The target was a (2Fe-2S) ferredoxin domain-containing protein from Bacillota.

Target sequence (residues cited without a prefix): MLVIKVCVGSSCHLRGAYGVINKIKDLLAKKELEGKVKLEACFCQNNCHEAVNITVGDEVVSGVTPDNVVQRLAVYLQEIE

Starting antibody Fv (heavy chain H: and light chain L:, each numbered sequentially): VH: EVQLQQSGAELVKAGASVKLSCPASGLSSTYLYIHWVKQRPEQGLEWIGRIFAQFGTKKFDPKFQGKATITADTSSNTAYLQLSSLTSEDTAVYYCARINNLAFAYWGQGTTLTVSS VL: DIQMTQSSSSFSVSLGDRVTITCKATEDVKNLLAWYQQKPGSAPRLLISGASTLQTGVPSRFSGSGSGKDYTLSITSLQTEDVATYYCQQLGLQPYTFGGGTKLEIK

Here is the predicted structure of the unmutated complex.
Amino acid sequence: MLVIKVCVGSSCHLRGAYGVINKIKDLLAKKELEGKVKLEACFCQNNCHEAVNITVGDEVVSGVTPDNVVQRLAVYLQEIE
Amino acid sequence: EVQLQQSGAELVKAGASVKLSCPASGLSSTYLYIHWVKQRPEQGLEWIGRIFAQFGTKKFDPKFQGKATITADTSSNTAYLQLSSLTSEDTAVYYCARINNLAFAYWGQGTTLTVSS
Amino acid sequence: DIQMTQSSSSFSVSLGDRVTITCKATEDVKNLLAWYQQKPGSAPRLLISGASTLQTGVPSRFSGSGSGKDYTLSITSLQTEDVATYYCQQLGLQPYTFGGGTKLEIK
């Protein structure tokens, strides 16, 4: 299982973490990857400055927003297709 | 700090095969995903293919189908590129690379392969 | 497959110049576009990811822009250490193809 974590702490909540989560859920369903990729929420103490913090396989992906998450994840999801 | 320390230069006769290695160190996770890139002398960069070891998934540029084989060993965090039926067109530097932040953020130093007639 | 074309194979430039290198894709790559710098004997170095995101440790005189099929790398106030070959790469769809490269030379 490849694990994607989305920070839902107060700063990330204000930057649209739930919108990011919903976009990821829709993307995983559309690509039929729910058996290979697990989406988790975390309460990280990281400072979320301008965008949502996510990790893909324990690697940080910065600058994530609901508007760009699909494109940013496509690079990683193509690694397992 | 991620490091990709590629194997040393190879001199191999035409018609033979060679297997190049890309041990990875400093990975923060157990996931091993590696890309291979070819650069002929005085020429540009060509994407060969990639592997994600834990899923066993691979993809190649059609130009390298039948020429290149990519494998990995998760116990040693090493990816491999095997080239078969070598010709002078295979003389190049071969890089391994790893995606971070939507691009190839980590590159090996390259392995120079020379194919002699 | 998506093909990437860089507008020139080489530029002759002067120190302090503004330099613009363009890269055109045959299909929309949705801003999944990287720029690399390569000096002789070395591996490529990532400068820009996601069309416009400057990588840590890269001087602020480098910038990237563009969308769709058309992307640009800009260098303001060119320095001697910027003499290199520059490549674009699309990461919208595998195979992740590179542009042919643009070599900068000081005149």
């Amino acid at each position: 299982m490849l694990v994607i974590k989305v920070c839902v702490g107060s700063s990330c909540h204000l930057r649209g973490a739930y919108g990011v989560i919903n976009k990821i859920k829709d993307l995983l369903a559309k690509k039929e990857l729910e058996g290979k990729v697990k989406l988790e929420a975390c309460f990280c103490q990281n400072n979320c400055h301008e965008a949502v913090n996510i990790t893909v396989g324990d690697e940080v992906v910065s600058g994530v927003t609901p508007d760009n998450v699909v494109q940013r994840l496509a690079v990683y999801l193509q690694e397992i297709e | 700090e991620v490091q990709l320390q590629q194997s040393g230069a190879e001199l191999v006769k035409a018609g033979a095969s060679v297997k190049l290695s890309c041990p990875a160190s400093g990975l923060s996770s157990t996931y091993l995903y590696i890309h291979w890139v070819k650069q002929r002398p005085e020429q540009g960069l060509e994407w060969i293919g990639r592997i994600f070891a834990q899923f066993g998934t691979k993809k190649f540029d059609p130009k390298f189908q039948g020429k290149a084989t990519i494998t990995a060993d998760t116990s040693s965090n090493t990816a491999y590129l095997q080239l078969s039926s070598l010709t002078s067109e295979d003389t190049a530097v071969y890089y391994c690379a790893r995606i971070n932040n939507l691009a190839f953020a980590y590159w090996g130093q390259g392995t120079t392969l020379t194919v002699s007639s | 497959d998506i093909q990437m074309t860089q507008s020139s194979s080489s530029f002759s430039v002067s120190l302090g110049d503004r330099v613009t290198i363009t890269c055109k894709a045959t299909e929309d790559v949705k801003n999944l576009l990287a720029w690399y710098q390569q000096k002789p004997g070395s591996a490529p170095r990532l400068l820009i990811s996601g069309a416009s995101t400057l990588q840590t440790g890269v001087p602020s005189r480098f910038s990237g822009s563009g969308s769709g099929k058309d992307y640009t790398l800009s260098i303001t106030s060119l320095q001697t250490e910027d003499v290199a070959t520059y490549y674009c790469q699309q990461l919208g769809l595998q195979p992740y193809t590179f542009g042919g490269g643009t070599k900068l030379e000081i005149k």

All structures and binding effects described here were predicted, and none was measured.

## Variant 1: H:Asn100

Histidine went in place of H:Asn100, a CDR-H3 residue that hydrogen-bonded to Glu59. The variant was predicted to bind more tightly than the starting design and became the current lead. Histidine kept the bond and also rested against Glu59, so its ring probably offered a closer fit without sacrificing polarity.

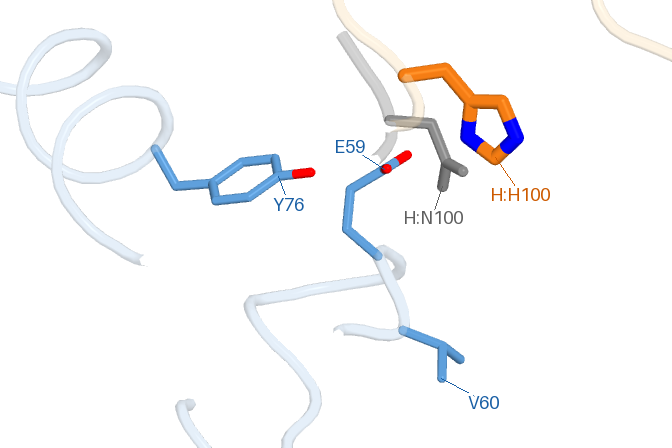
Histidine (orange) in place of H:Asn100 (gray), with target residues Glu59, Val60 and Tyr76 in blue. Only one of the repeated predictions is pictured each time, with dashes for its possible hydrogen bonds; the description keeps to bonds found in a majority of the models.

## Variant 2: H:Arg50

Tyrosine was tried in place of H:Arg50 in CDR-H2, which hydrogen-bonded to the backbone of Gln78, Glu79 and Glu81. It underperformed the current lead in silico by a wide margin. Tyrosine held only Glu79, suggesting that a hydroxyl could not replace a charged group able to donate hydrogen bonds across the target's C-terminus.

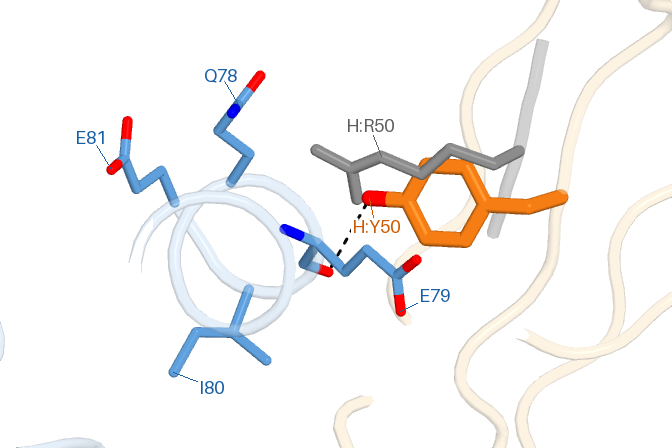
Tyrosine in place of H:Arg50, beside Gln78, Glu79, Ile80 and Glu81.

## Variant 3: H:Arg50

Glycine went in place of the same H:Arg50, the partner of the target's C-terminal backbone. Predicted binding was weaker than for the current lead. Glycine made no lasting contact, although H:Lys59 picked up the Glu81 backbone. That partial compensation may explain why removing the side chain cost less than installing tyrosine.

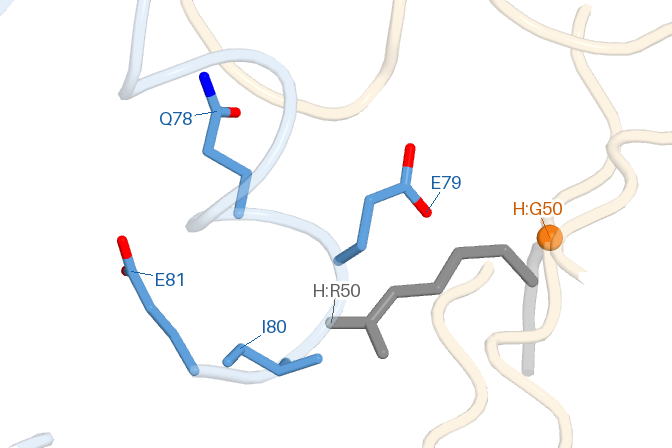
Glycine in place of H:Arg50, with target residues Gln78 through Glu81.

## Variant 4: H:Tyr33

This variant had arginine in place of H:Tyr33, which hydrogen-bonded to Asp58 from CDR-H1. It performed about level with the current lead in silico and was not kept. Arginine formed salt bridges with Asp58 and Glu79, but H:Ser28 and H:Ser29 lost their bonds to Asp58, so gains and losses may have cancelled.

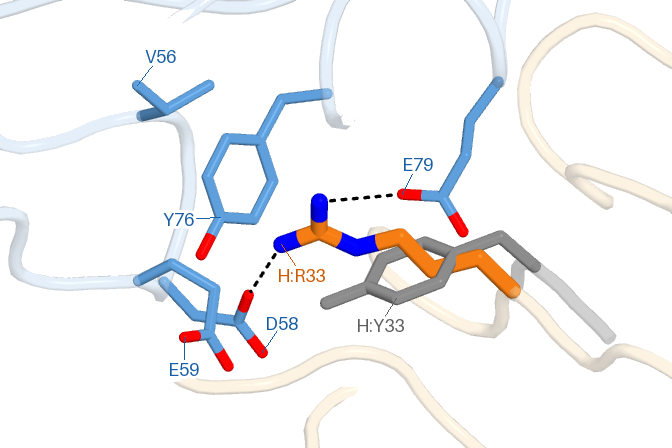
Arginine in place of H:Tyr33, near Asp58, Glu59, Tyr76 and Glu79.

## Variant 5: L:Gly92

Serine was put in place of L:Gly92 in CDR-L3, whose backbone hydrogen-bonded to Gln78. Predicted binding was essentially unchanged, and the current lead stood. The bond persisted, presumably because it needed only the main chain, and the added hydroxyl found no target partner.

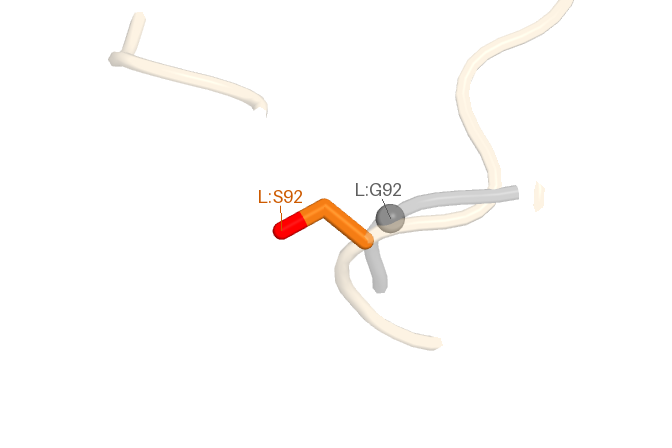
Serine in place of L:Gly92, with no target residue near enough to draw.

## Variant 6: H:Tyr33, H:Thr57 and H:Asn101

Arginine in place of H:Tyr33 was combined with serine in place of H:Thr57 and aspartate in place of H:Asn101. The tyrosine had bonded to Asp58, the threonine to the Ile80 backbone, and the asparagine, through its own backbone, to Glu59. The combination outperformed the current lead in silico, and all three replacements were carried forward.

H:Arg33 formed salt bridges with Glu59 and Glu79 and lay against Tyr76. H:Asp101 paired with Arg72 and bonded through its backbone to Tyr76, while H:Ser57 only grazed the C-terminus. Better charge matching was a plausible cause, but no single replacement could be credited, and arginine alone had been neutral.

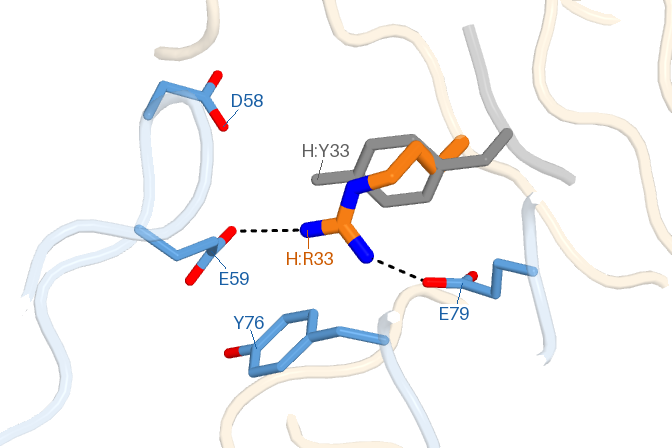
Arginine in place of H:Tyr33, with Asp58, Glu59, Tyr76 and Glu79.

## Variant 7: L:Gln94

Isoleucine went in place of L:Gln94, which hydrogen-bonded to the Gln78 backbone. This variant was predicted to bind far more weakly than the current lead. Isoleucine hardly reached Gln78, and H:Arg50 lost its bond to Glu81. A branched hydrocarbon cannot supply the amide's hydrogen bond, and that loss probably loosened the hold on the C-terminus.

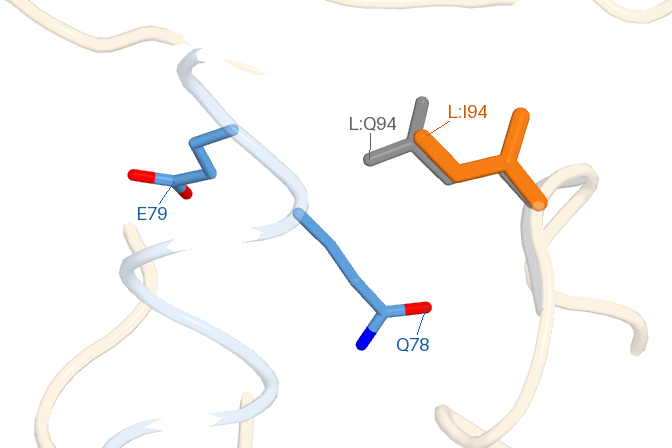
Isoleucine in place of L:Gln94, beside Gln78 and Glu79.

## Variant 8: H:Arg33

Valine was tried in place of H:Arg33, which bridged Glu59 and Glu79 and touched Tyr76. In silico, it heavily underperformed the current lead. Valine retained only a nonpolar contact with Glu79. The position seemed to need a long side chain with a polar tip, since tyrosine and arginine could each bond to the target's acidic groups.

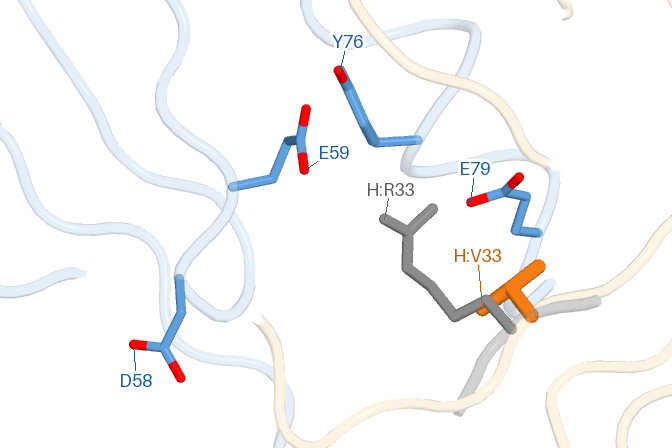
Valine in place of H:Arg33, near Asp58, Glu59, Tyr76 and Glu79.

## Variant 9: H:Leu102, L:Leu32 and L:Leu91

The replacements were phenylalanine in place of H:Leu102, tyrosine in place of L:Leu32 and methionine in place of L:Leu91. These leucines lined the target's last helix: H:Leu102 at Arg72 and Val75, L:Leu32 at Gln71, and L:Leu91 at Val75 and Gln78. The variant was predicted to bind more weakly than the current lead.

The old contacts survived, while phenylalanine added Gln71 and tyrosine added Ala74. The contacts therefore did not explain the decline, though the larger side chains may have crowded one another.

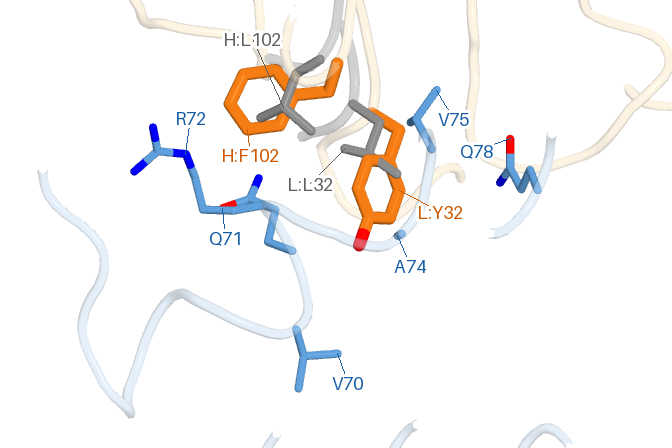
Tyrosine in place of L:Leu32 and phenylalanine in place of H:Leu102, along Gln71, Arg72, Ala74 and Val75.

## Variant 10: H:Tyr31

Isoleucine was put in place of H:Tyr31, which lay against Leu2, Gly57 and Asp58. Computed binding stayed about the same, so the current lead was retained. Isoleucine kept Gly57 and Asp58 but lost Leu2. Nearby, H:Arg33 gained a salt bridge to Asp58 as H:Arg98 lost its bridge to Glu59. The aromatic ring appeared dispensable.

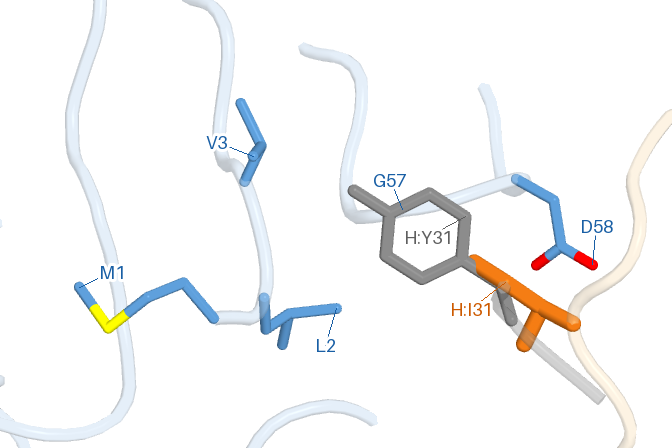
Isoleucine in place of H:Tyr31, with Met1, Leu2, Val3, Gly57 and Asp58.

## Variant 11: H:Ile99

Valine went in place of H:Ile99, a CDR-H3 residue touching Val75 and Glu79. The variant was predicted to bind more tightly and took over as the current lead. Valine touched the same residues, and H:Leu102 lost contact with Val75. These contacts offered no clear explanation, but the smaller side chain may have fitted the helix with less strain.

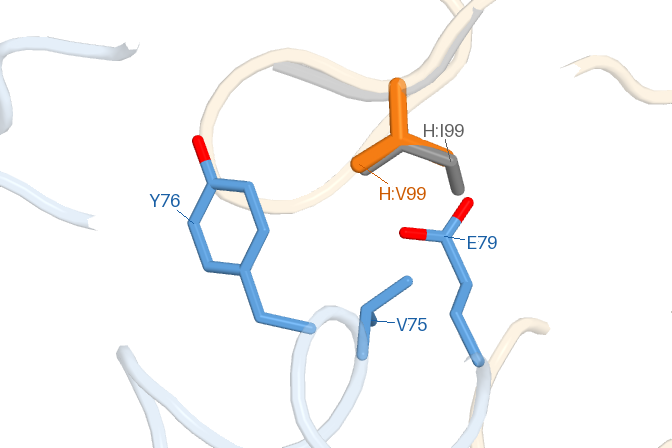
Valine in place of H:Ile99, beside Val75, Tyr76 and Glu79.

## Variant 12: H:Asp101, H:Leu102 and L:Gln94

This variant carried tyrosine in place of H:Asp101, isoleucine in place of H:Leu102 and methionine in place of L:Gln94. The aspartate had paired with Arg72 and bonded to Tyr76, the leucine had touched Arg72, and the glutamine had bonded to the Gln78 backbone. Together the replacements greatly underperformed the current lead in silico.

Tyrosine kept the backbone bond to Tyr76 but lost the salt bridge, and methionine met Gln78 without a hydrogen bond. Isoleucine added contacts with Gln71 and Val75. The lost polar interactions probably outweighed the extra nonpolar contact, although individual effects could not be separated.

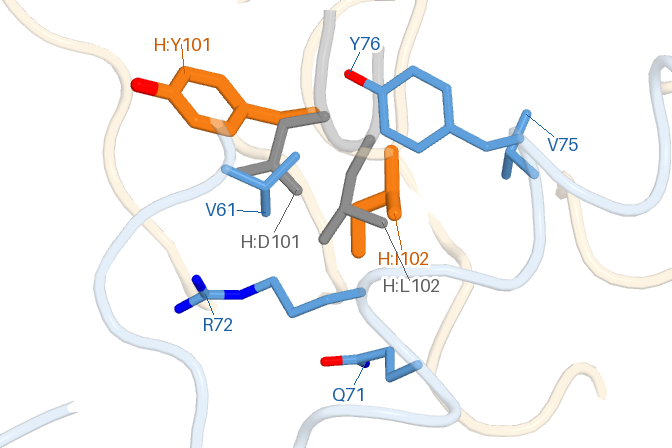
Tyrosine in place of H:Asp101 and isoleucine in place of H:Leu102, near Gln71, Arg72, Val75 and Tyr76.

## Variant 13: H:Phe52, H:Arg98 and L:Leu32

Isoleucine went in place of H:Phe52, lysine in place of H:Arg98 and methionine in place of L:Leu32. The phenylalanine had covered Glu79 and Ile80, the arginine had bridged Asp58 and Glu59, and the leucine had touched Gln71. Binding was predicted to be much weaker than for the current lead.

Isoleucine lost Ile80, lysine paired only with Glu59, and H:Arg33 lost its own bridge to Glu59. Methionine added Ala74. Reduced cover of Ile80 and a disrupted charge network were both plausible causes, but neither was isolated.

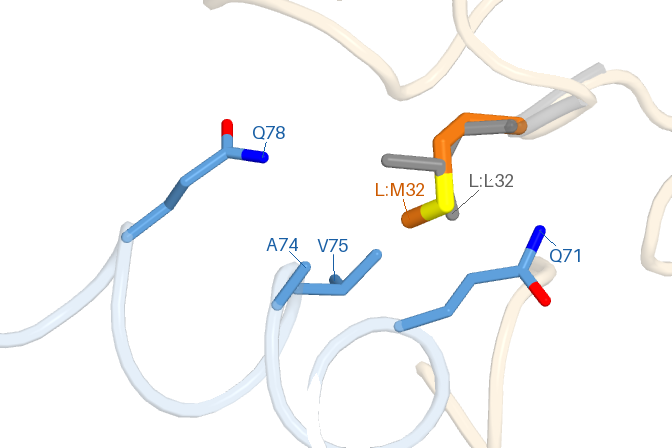
Methionine in place of L:Leu32, with Gln71, Ala74, Val75 and Gln78.

## Variant 14: H:His35, H:Ser57 and H:Leu102

Tyrosine in place of H:His35 came with aspartate in place of H:Ser57 and tryptophan in place of H:Leu102. In the current lead, the histidine bonded to Glu79, the serine bonded to the Glu79 backbone and touched Ile80, and the leucine met Arg72. The variant underperformed in silico and was dropped.

Tyrosine still bonded to Glu79 and tryptophan added Gln71, but aspartate made only marginal contact. Repulsion from the acidic C-terminus may have contributed, as may the bulk of the new rings.

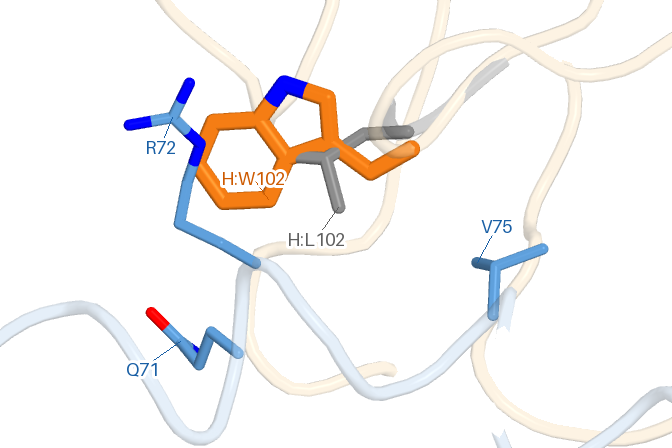
Tryptophan in place of H:Leu102, beside Gln71, Arg72 and Val75.

## Variant 15: H:Phe55

Tyrosine was tried in place of H:Phe55, which nestled among Met1, Leu2, Lys36 and Ile80. It roughly matched the current lead in silico and was not adopted. Tyrosine preserved those contacts and added hydrogen bonds to the backbone of Leu2 and Lys36. The new bonds may only have repaid the cost of taking the hydroxyl out of water.

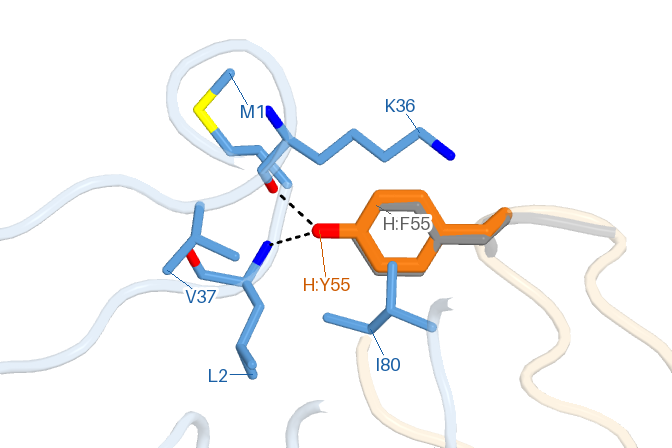
Tyrosine in place of H:Phe55, among Met1, Leu2, Lys36, Val37 and Ile80.

## Final design

Variant 11 was the best overall and was predicted to bind far more tightly than the starting design. It carried H:His100 from variant 1, H:Arg33, H:Ser57 and H:Asp101 from variant 6, and its own H:Val99.

Final sequence: VH: EVQLQQSGAELVKAGASVKLSCPASGLSSTYLRIHWVKQRPEQGLEWIGRIFAQFGSKKFDPKFQGKATITADTSSNTAYLQLSSLTSEDTAVYYCARVHDLAFAYWGQGTTLTVSS VL: DIQMTQSSSSFSVSLGDRVTITCKATEDVKNLLAWYQQKPGSAPRLLISGASTLQTGVPSRFSGSGSGKDYTLSITSLQTEDVATYYCQQLGLQPYTFGGGTKLEIK

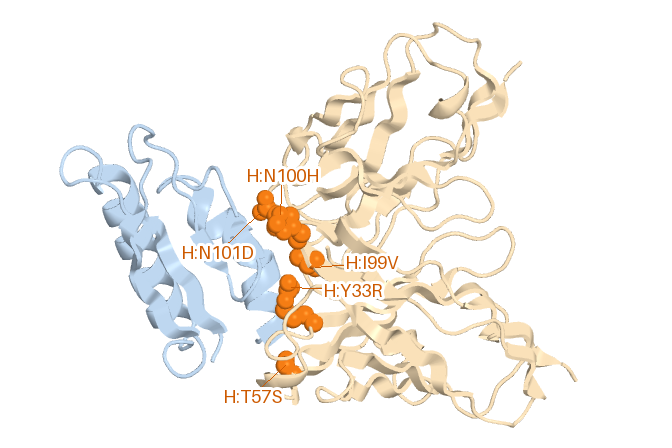
The final complex, with the target in pale blue, the binder in pale orange and the side chains that differ from the start as orange spheres.

## What the predictions favored

The predictions favored matching the target's charges, with H:Arg33 and H:Arg98 facing the acidic cluster of Asp58, Glu59 and Glu79, and H:Asp101 facing Arg72. Histidine suited H:100, where it bonded to Glu59. The target's C-terminal backbone called for long hydrogen-bond donors, namely H:Arg50 and L:Gln94.

Along the helix, compact aliphatic residues fared best: valine at H:99 and, less certainly, leucines at H:102 and L:32. Aromatic rings at H:52 and H:55 covered Ile80, with either phenylalanine or tyrosine serving at H:55.

The changes to avoid were those that stripped the polar tips from H:33, H:50 or L:94, or put tyrosine at H:50. Combined replacements also argued, tentatively, against bulky rings along the helix and an acid at H:57. Extra contacts alone were no guarantee of tighter predicted binding.